# Exploring a minibinder's interface with FliT

How can a small helical protein cover a surface where oily side chains lie among polar and charged ones? It has to bury the former while leaving the latter with water or a suitable partner. That is the problem at this largely helical site on the flagellar protein FliT from Chitinibacteraceae.

Target sequence: MEELDTTQLLTAFNLLTRRMLGEARNARWDDMLADQQVWLTLQDELRDIQWENYSPEQRDVLKTLLVDTQQAIDELTALCAVWRPQLAAMLNGLHNSSRLRSAYRV

Starting minibinder, 84 residues: DELEEILAEIAEAEREARAIAEEPGSPEVRRKRREAVREFLRELREFGREARRAKREGKPEKLEEVKWRVLLRKAMFAFAMVFL

A model of the two together, with the target as the first chain:
Amino acid sequence: MEELDTTQLLTAFNLLTRRMLGEARNARWDDMLADQQVWLTLQDELRDIQWENYSPEQRDVLKTLLVDTQQAIDELTALCAVWRPQLAAMLNGLHNSSRLRSAYRV
Amino acid sequence: DELEEILAEIAEAEREARAIAEEPGSPEVRRKRREAVREFLRELREFGREARRAKREGKPEKLEEVKWRVLLRKAMFAFAMVFL
Repeated sequence: MEELDTTQLLTAFNLLTRRMLGEARNARWDDMLADQQVWLTLQDELRDIQWENYSPEQRDVLKTLLVDTQQAIDELTALCAVWRPQLAAMLNGLHNSSRLRSAYRV
Repeated sequence: DELEEILAEIAEAEREARAIAEEPGSPEVRRKRREAVREFLRELREFGREARRAKREGKPEKLEEVKWRVLLRKAMFAFAMVFL
């Protein structure tokens, strides 16, 4: 199995983040929380990537992905904060999973 | 200059993280929150060292990359804390 390069991993992370944002915008909270398990795994893999050996072209792509992803996460965070009281029961089910415990890996 | 911008972002993130660590909650939630904040503060210090190294070595493209990585990591931390 070949390891994903930084651009592929960040692209996957960006796409998943944007999917979760769409799910939150449409109040599909069950779907968004289900996707969060994969999201936390990708987040953890991003922390372990060596960010060296960028080509000039890769730097432009990475910068665009980083900015777009950061903006999507900020919007997702704001939506989740507004709806947090309504998410409480769903979060109880997820608190027994490793997804919330992986905050130690943030 | 860009180094100062990055260090200011880091300082702001540190202040925000410390405020999160002091939010009310059960003893278990507060413990988990403080642990996550300690790890995040460690990461921010490493970003600061990386940024200073890039400036010292005259690598402006690396300095800009560190800036965007700091902003992304800050956003990821804030999202994770919503669920604690």

All structures and outcomes here come from computer prediction rather than measurement.

At the start, the binder's third helix supplies most of the interface, including W68, L72, M76, F79 and F83. Binder E43 and R73 both lie near target R47. Every edit is to the binder, and each mutant is built on and compared with the running best.

## Mutant 1: F83I

I'm worried F83I might wreck binding. Should I be?

Result: No, predicted binding stays about the same. Near the end of helix 3, phenylalanine touches target L33, Q36 and L91, while isoleucine keeps only Q36. The aromatic ring therefore seems dispensable, but the starting design remains the running best.

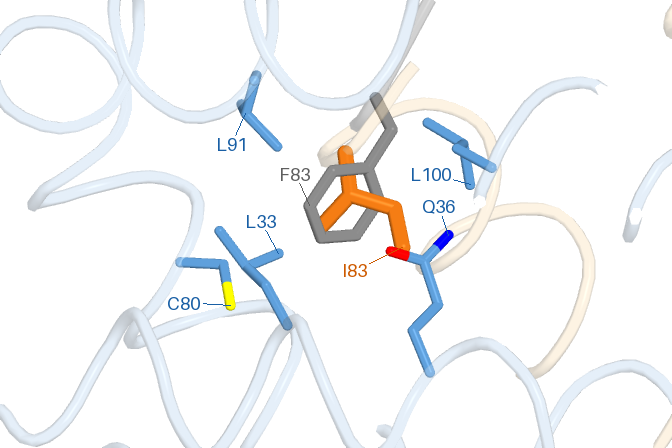
F83I with target L33, Q36, C80, L91 and L100, showing the old side chain in gray, the new in orange and target residues in blue. Throughout, dashed lines are the polar contacts of just the one model drawn; some don't hold up in repeat predictions, and the text doesn't count them.

## Mutant 2: P60K

Is P60K an upgrade over the running best?

Result: Yes, it is a predicted upgrade and is carried forward. Neither residue makes a lasting target contact from this spot in helix 3, but binder F79 now meets target Q36, and binder F83 meets target Y104. Replacing a rigid proline may let the helix settle differently, though the contacts do not establish the cause.

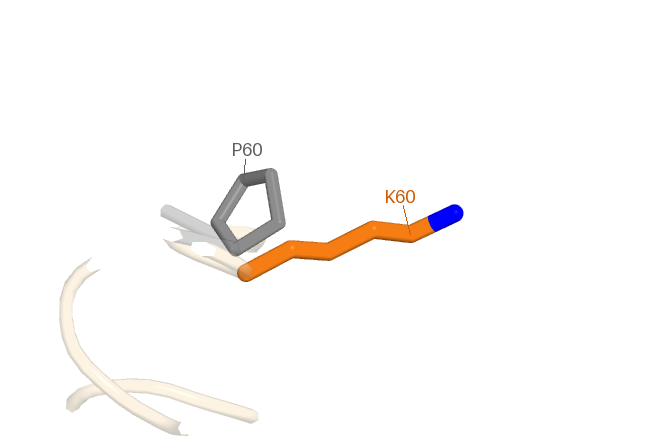
P60K, with no target residue near enough to draw.

## Mutant 3: R73E

Claim: the R73E mutant binds better than the running best. Agree or disagree?

Result: Agree, it is predicted to bind better, and R73E is kept. Arginine on helix 3 puts a positive charge beside target R47, whereas glutamate forms a salt bridge with it. Turning repulsion into attraction apparently outweighs the losses: binder E39 and E43 give up their own bridges to that arginine, and binder F79 leaves target Q36.

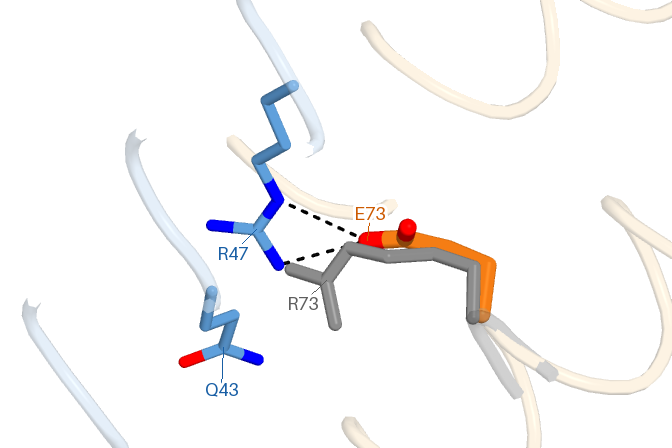
R73E with target Q43 and R47.

## Mutant 4: A78K

Can you tell me whether A78K damages the interface?

Result: Yes, predicted binding suffers, so alanine stays. Both side chains only graze target T77 from helix 3, so lysine gains no partner. Elsewhere, binder R33 comes near the like charge of target R84, and binder R69 loses target L66. The cost may come from these indirect shifts.

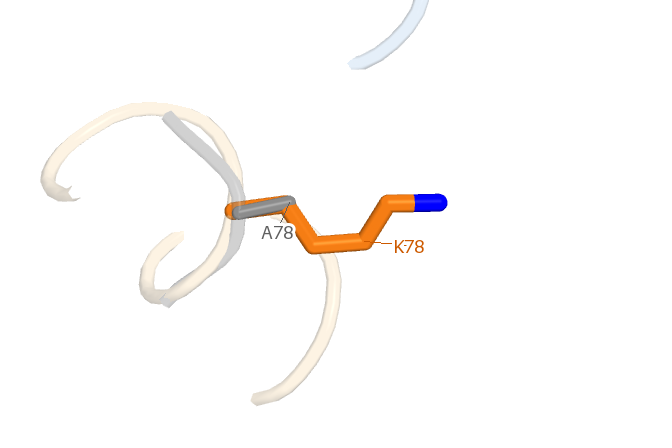
A78K, with no target residue within drawing range.

## Mutant 5: L72R

Should I worry that L72R might wreck binding?

Result: Yes, binding is predicted to worsen greatly, and the edit is dropped. Leucine rests against target T69 and Q70 from the middle of helix 3. With arginine, the binder cannot be placed reliably, so its new contacts are unknown. A long, charged side chain is plausibly hard to bury here.

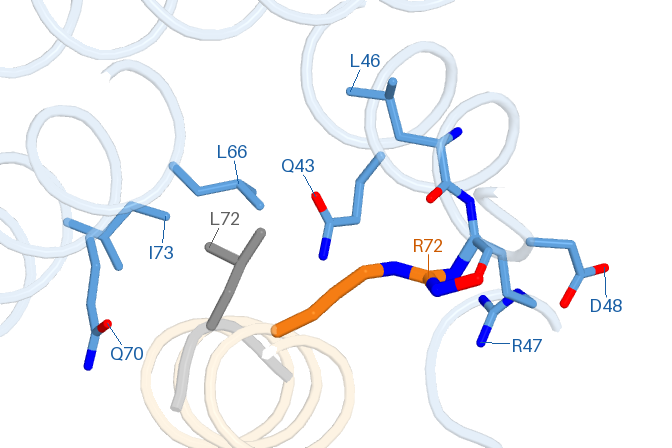
L72R with target residues including R47, L66, Q70 and I73.

## Mutant 6: A75E

Does A75E count as an upgrade for binding?

Result: No, it is a large predicted downgrade and is discarded. Alanine on helix 3 fits against target Q70 and I73. Glutamate keeps both but brings its negative charge close to target D74. Binder L72 also loses target T69 and Q70, binder R69 loses target L66, and binder E65 nears target E52. Added bulk and repulsion probably unseat this stretch of helix.

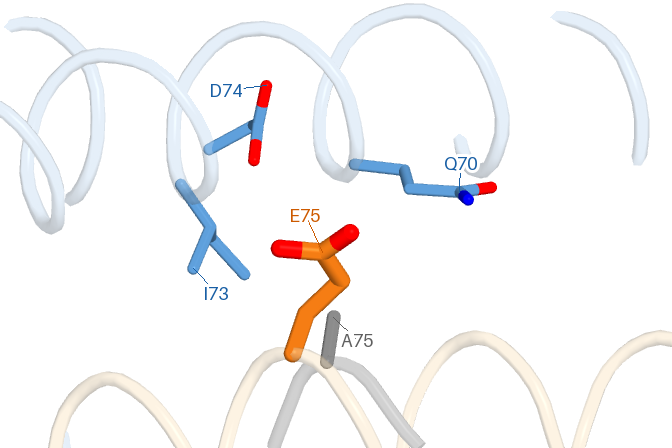
A75E with target Q70, I73 and D74.

## Mutant 7: A75S

Claim: A75S makes a better binder than the running best. Agree or disagree?

Result: Disagree; the two are predicted to be about equal, and alanine stays. Serine keeps the contact with target I73 and hydrogen-bonds to target Q70 and D74. A small, neutral side chain seems to fit, but the new bonds may only repay the cost of taking polar groups out of water.

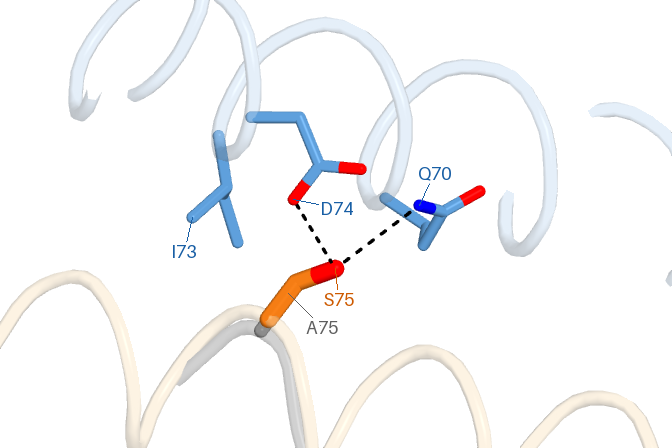
A75S with target Q70, I73 and D74.

## Mutant 8: E43Y

Would you be able to tell me whether E43Y harms the interface?

Result: Binding is expected to hold, with no gain that would carry the edit forward. In the running best, this helix 2 glutamate only brushes target R47, while tyrosine lies against it. The added contact seems to count for little, perhaps because that arginine already pairs with binder E73.

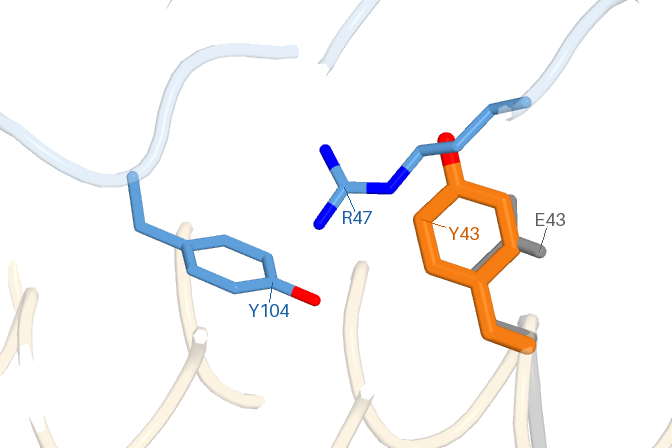
E43Y with target R47 and Y104.

## Mutant 9: S26P

I'm concerned S26P could ruin binding. Should I be?

Result: No, it seems to leave modelled binding alone, and the running best is unchanged. Position 26 lies in a binder loop, where neither serine nor proline touches the target consistently. Proline restricts the backbone, which this loop apparently tolerates.

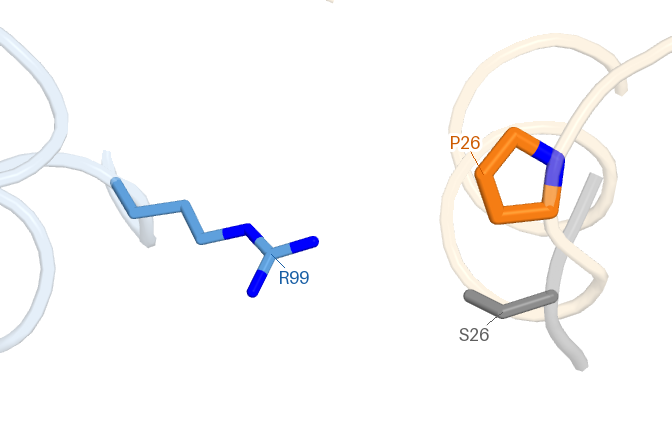
S26P with target R99.

## Mutant 10: S26Q

Is S26Q a step up from the running best?

Result: No, it is a sideways move in the prediction, and serine stays. The longer glutamine also finds no steady partner from this loop. Binder E73 switches its salt bridge from target R47 to target R105, which may be a roughly even trade.

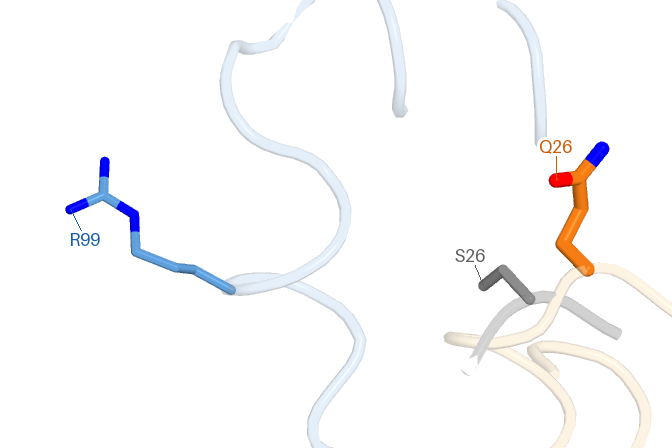
S26Q with target R99.

## Mutant 11: R69I

Claim: the R69I mutant outdoes the running best. Agree or disagree?

Result: Disagree; it is predicted to bind far worse and is set aside. Arginine stretches from helix 3 to target W51 and L66, while the short, branched isoleucine holds neither. Binder F79 also loses target I73, and binder R33 approaches target R84. New contacts from binder E43 to target R47 and binder F83 to target M32 do not compensate. Reach seems to matter more here than oiliness alone.

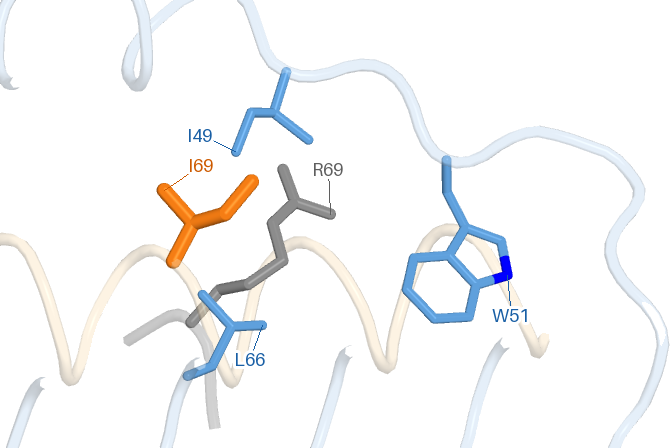
R69I with target I49, W51 and L66.

## Mutant 12: F83L

Could you tell me whether F83L damages the interface?

Result: No, it benefits predicted binding and joins the running best. Phenylalanine at this stage touches target L33. Leucine instead meets target L91, with a backbone hydrogen bond to target H95, and neighbouring binder V82 gains target T77 and A81. Since isoleucine brings no gain on the starting design, leucine's particular shape may help seat the helix end, though the two edits are tested on different backgrounds.

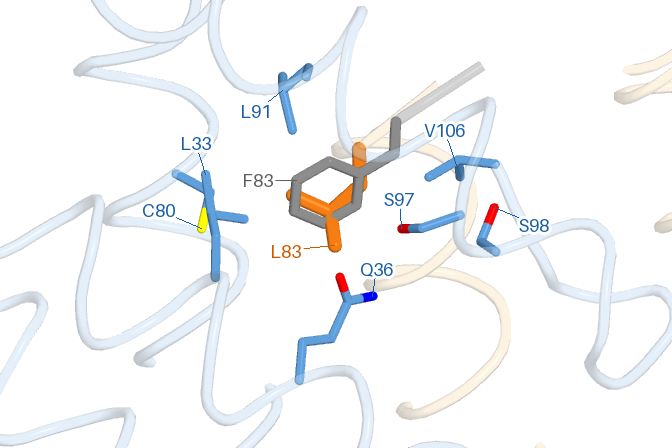
F83L with target residues including L33, Q36, C80 and L91.

## Mutant 13: A80R

Is there reason to worry about binding with A80R?

Result: Yes, binding is predicted to weaken, so alanine is retained. Alanine on helix 3 sits against target Y104. Arginine instead reaches target L40 and Q43, hydrogen-bonding to the latter, but comes close to positively charged target R47. Binder A36 and F40 lose their contacts with target Y104, and binder E73 loses its hydrogen bond to it. Repulsion and the disturbed tyrosine probably outweigh the new bond.

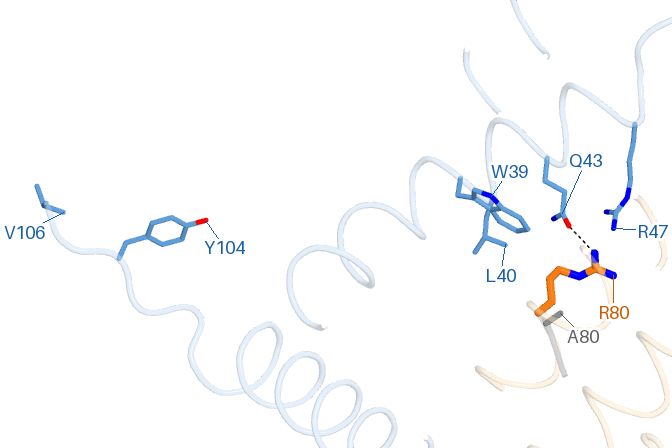
A80R with target residues including L40, Q43, R47 and Y104.

## Mutant 14: E61D

Would E61D be an upgrade for binding?

Result: No, computed binding is about level, and glutamate stays. Both acids touch target R59 from early in helix 3, and the mutant adds packing between binder E64 and target K63. This edge of the interface appears to accept a shorter side chain of the same charge.

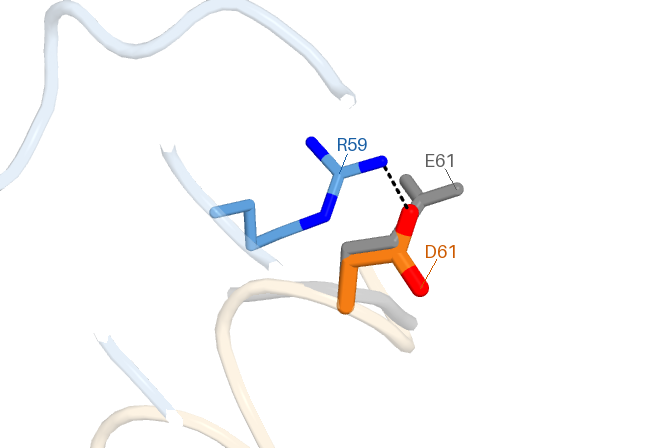
E61D with target R59.

## Mutant 15: R69M

Claim: R69M binds better than the running best. Agree or disagree?

Result: Disagree; its predicted binding is worse, so arginine remains. Methionine keeps target W51 but misses target L66. Binder E65 also slips off target W51, and binder E73 loses its packing against target Y104. A flexible, unbranched chain seems to replace part of arginine's reach, which would fit a smaller penalty than isoleucine's.

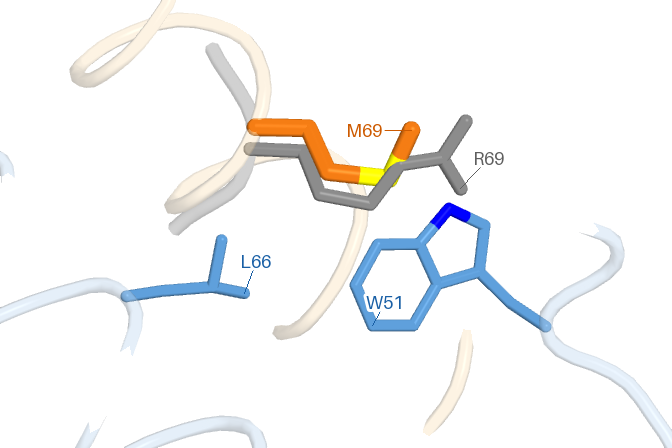
R69M with target W51 and L66.

## Mutant 16: V82W

Can you say whether V82W hurts the interface?

Result: Yes, modelled binding suffers badly, and valine is kept. Near the end of helix 3, valine nestles against target T77, C80 and A81, with a backbone hydrogen bond to target R84. Tryptophan keeps only C80 of these and reaches target M32 and L87. Binder F40 and E73 also lose their hold on target Y104, suggesting that the bulky ring shifts the binder well beyond this spot.

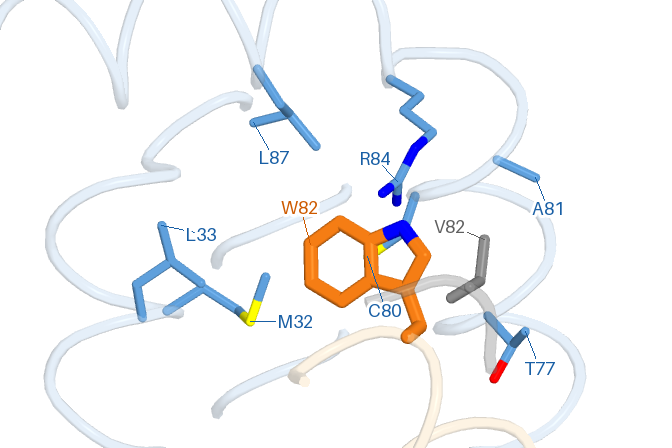
V82W with target residues including M32, T77, C80, A81, R84 and L87.

## Which design comes out best?

The overall best carries P60K, R73E and F83L. It is predicted to bind far better than the start, and its interface is modelled with confidence.

Final sequence: DELEEILAEIAEAEREARAIAEEPGSPEVRRKRREAVREFLRELREFGREARRAKREGKKEKLEEVKWRVLLEKAMFAFAMVLL

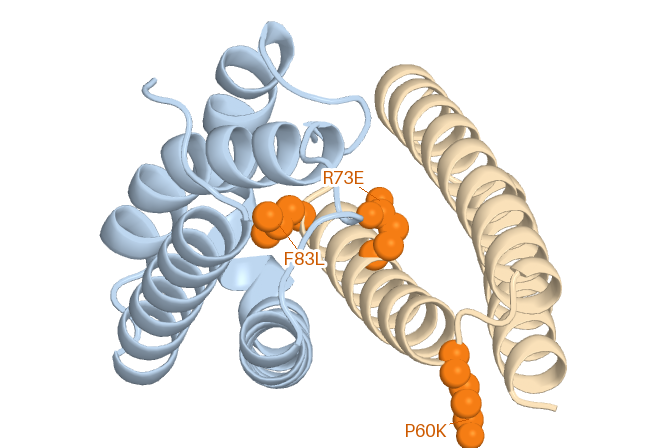
The final complex, with the target in pale blue, the binder in pale orange and side chains that differ from the start as orange spheres.

## What does this target want from a binder?

The predictions favor a helix with a largely hydrophobic face. Binder W68 covers target K63, L66 and V67; binder M76 meets target F13, W39 and Q43; and binder F79 lies among target M20, W39, I73 and L76. These positions are never edited, so their importance is inferred from contacts alone.

At the tested binder positions, the predictions favor a long arginine at 69, leucine at 72, an acid at 73 facing target R47, and a small neutral residue at 75. They also prefer alanine at 78 and 80, the latter beside target Y104, compact valine at 82 and leucine at 83. Lysine does better than proline at 60 despite having no steady contact, while 26, 43 and 61 tolerate the edits tried.

They disfavor charge at binder position 72, like charges beside target R47 or D74, a shorter side chain at binder position 69, and bulky replacements for the binder's small residues at 75, 78, 80 and 82.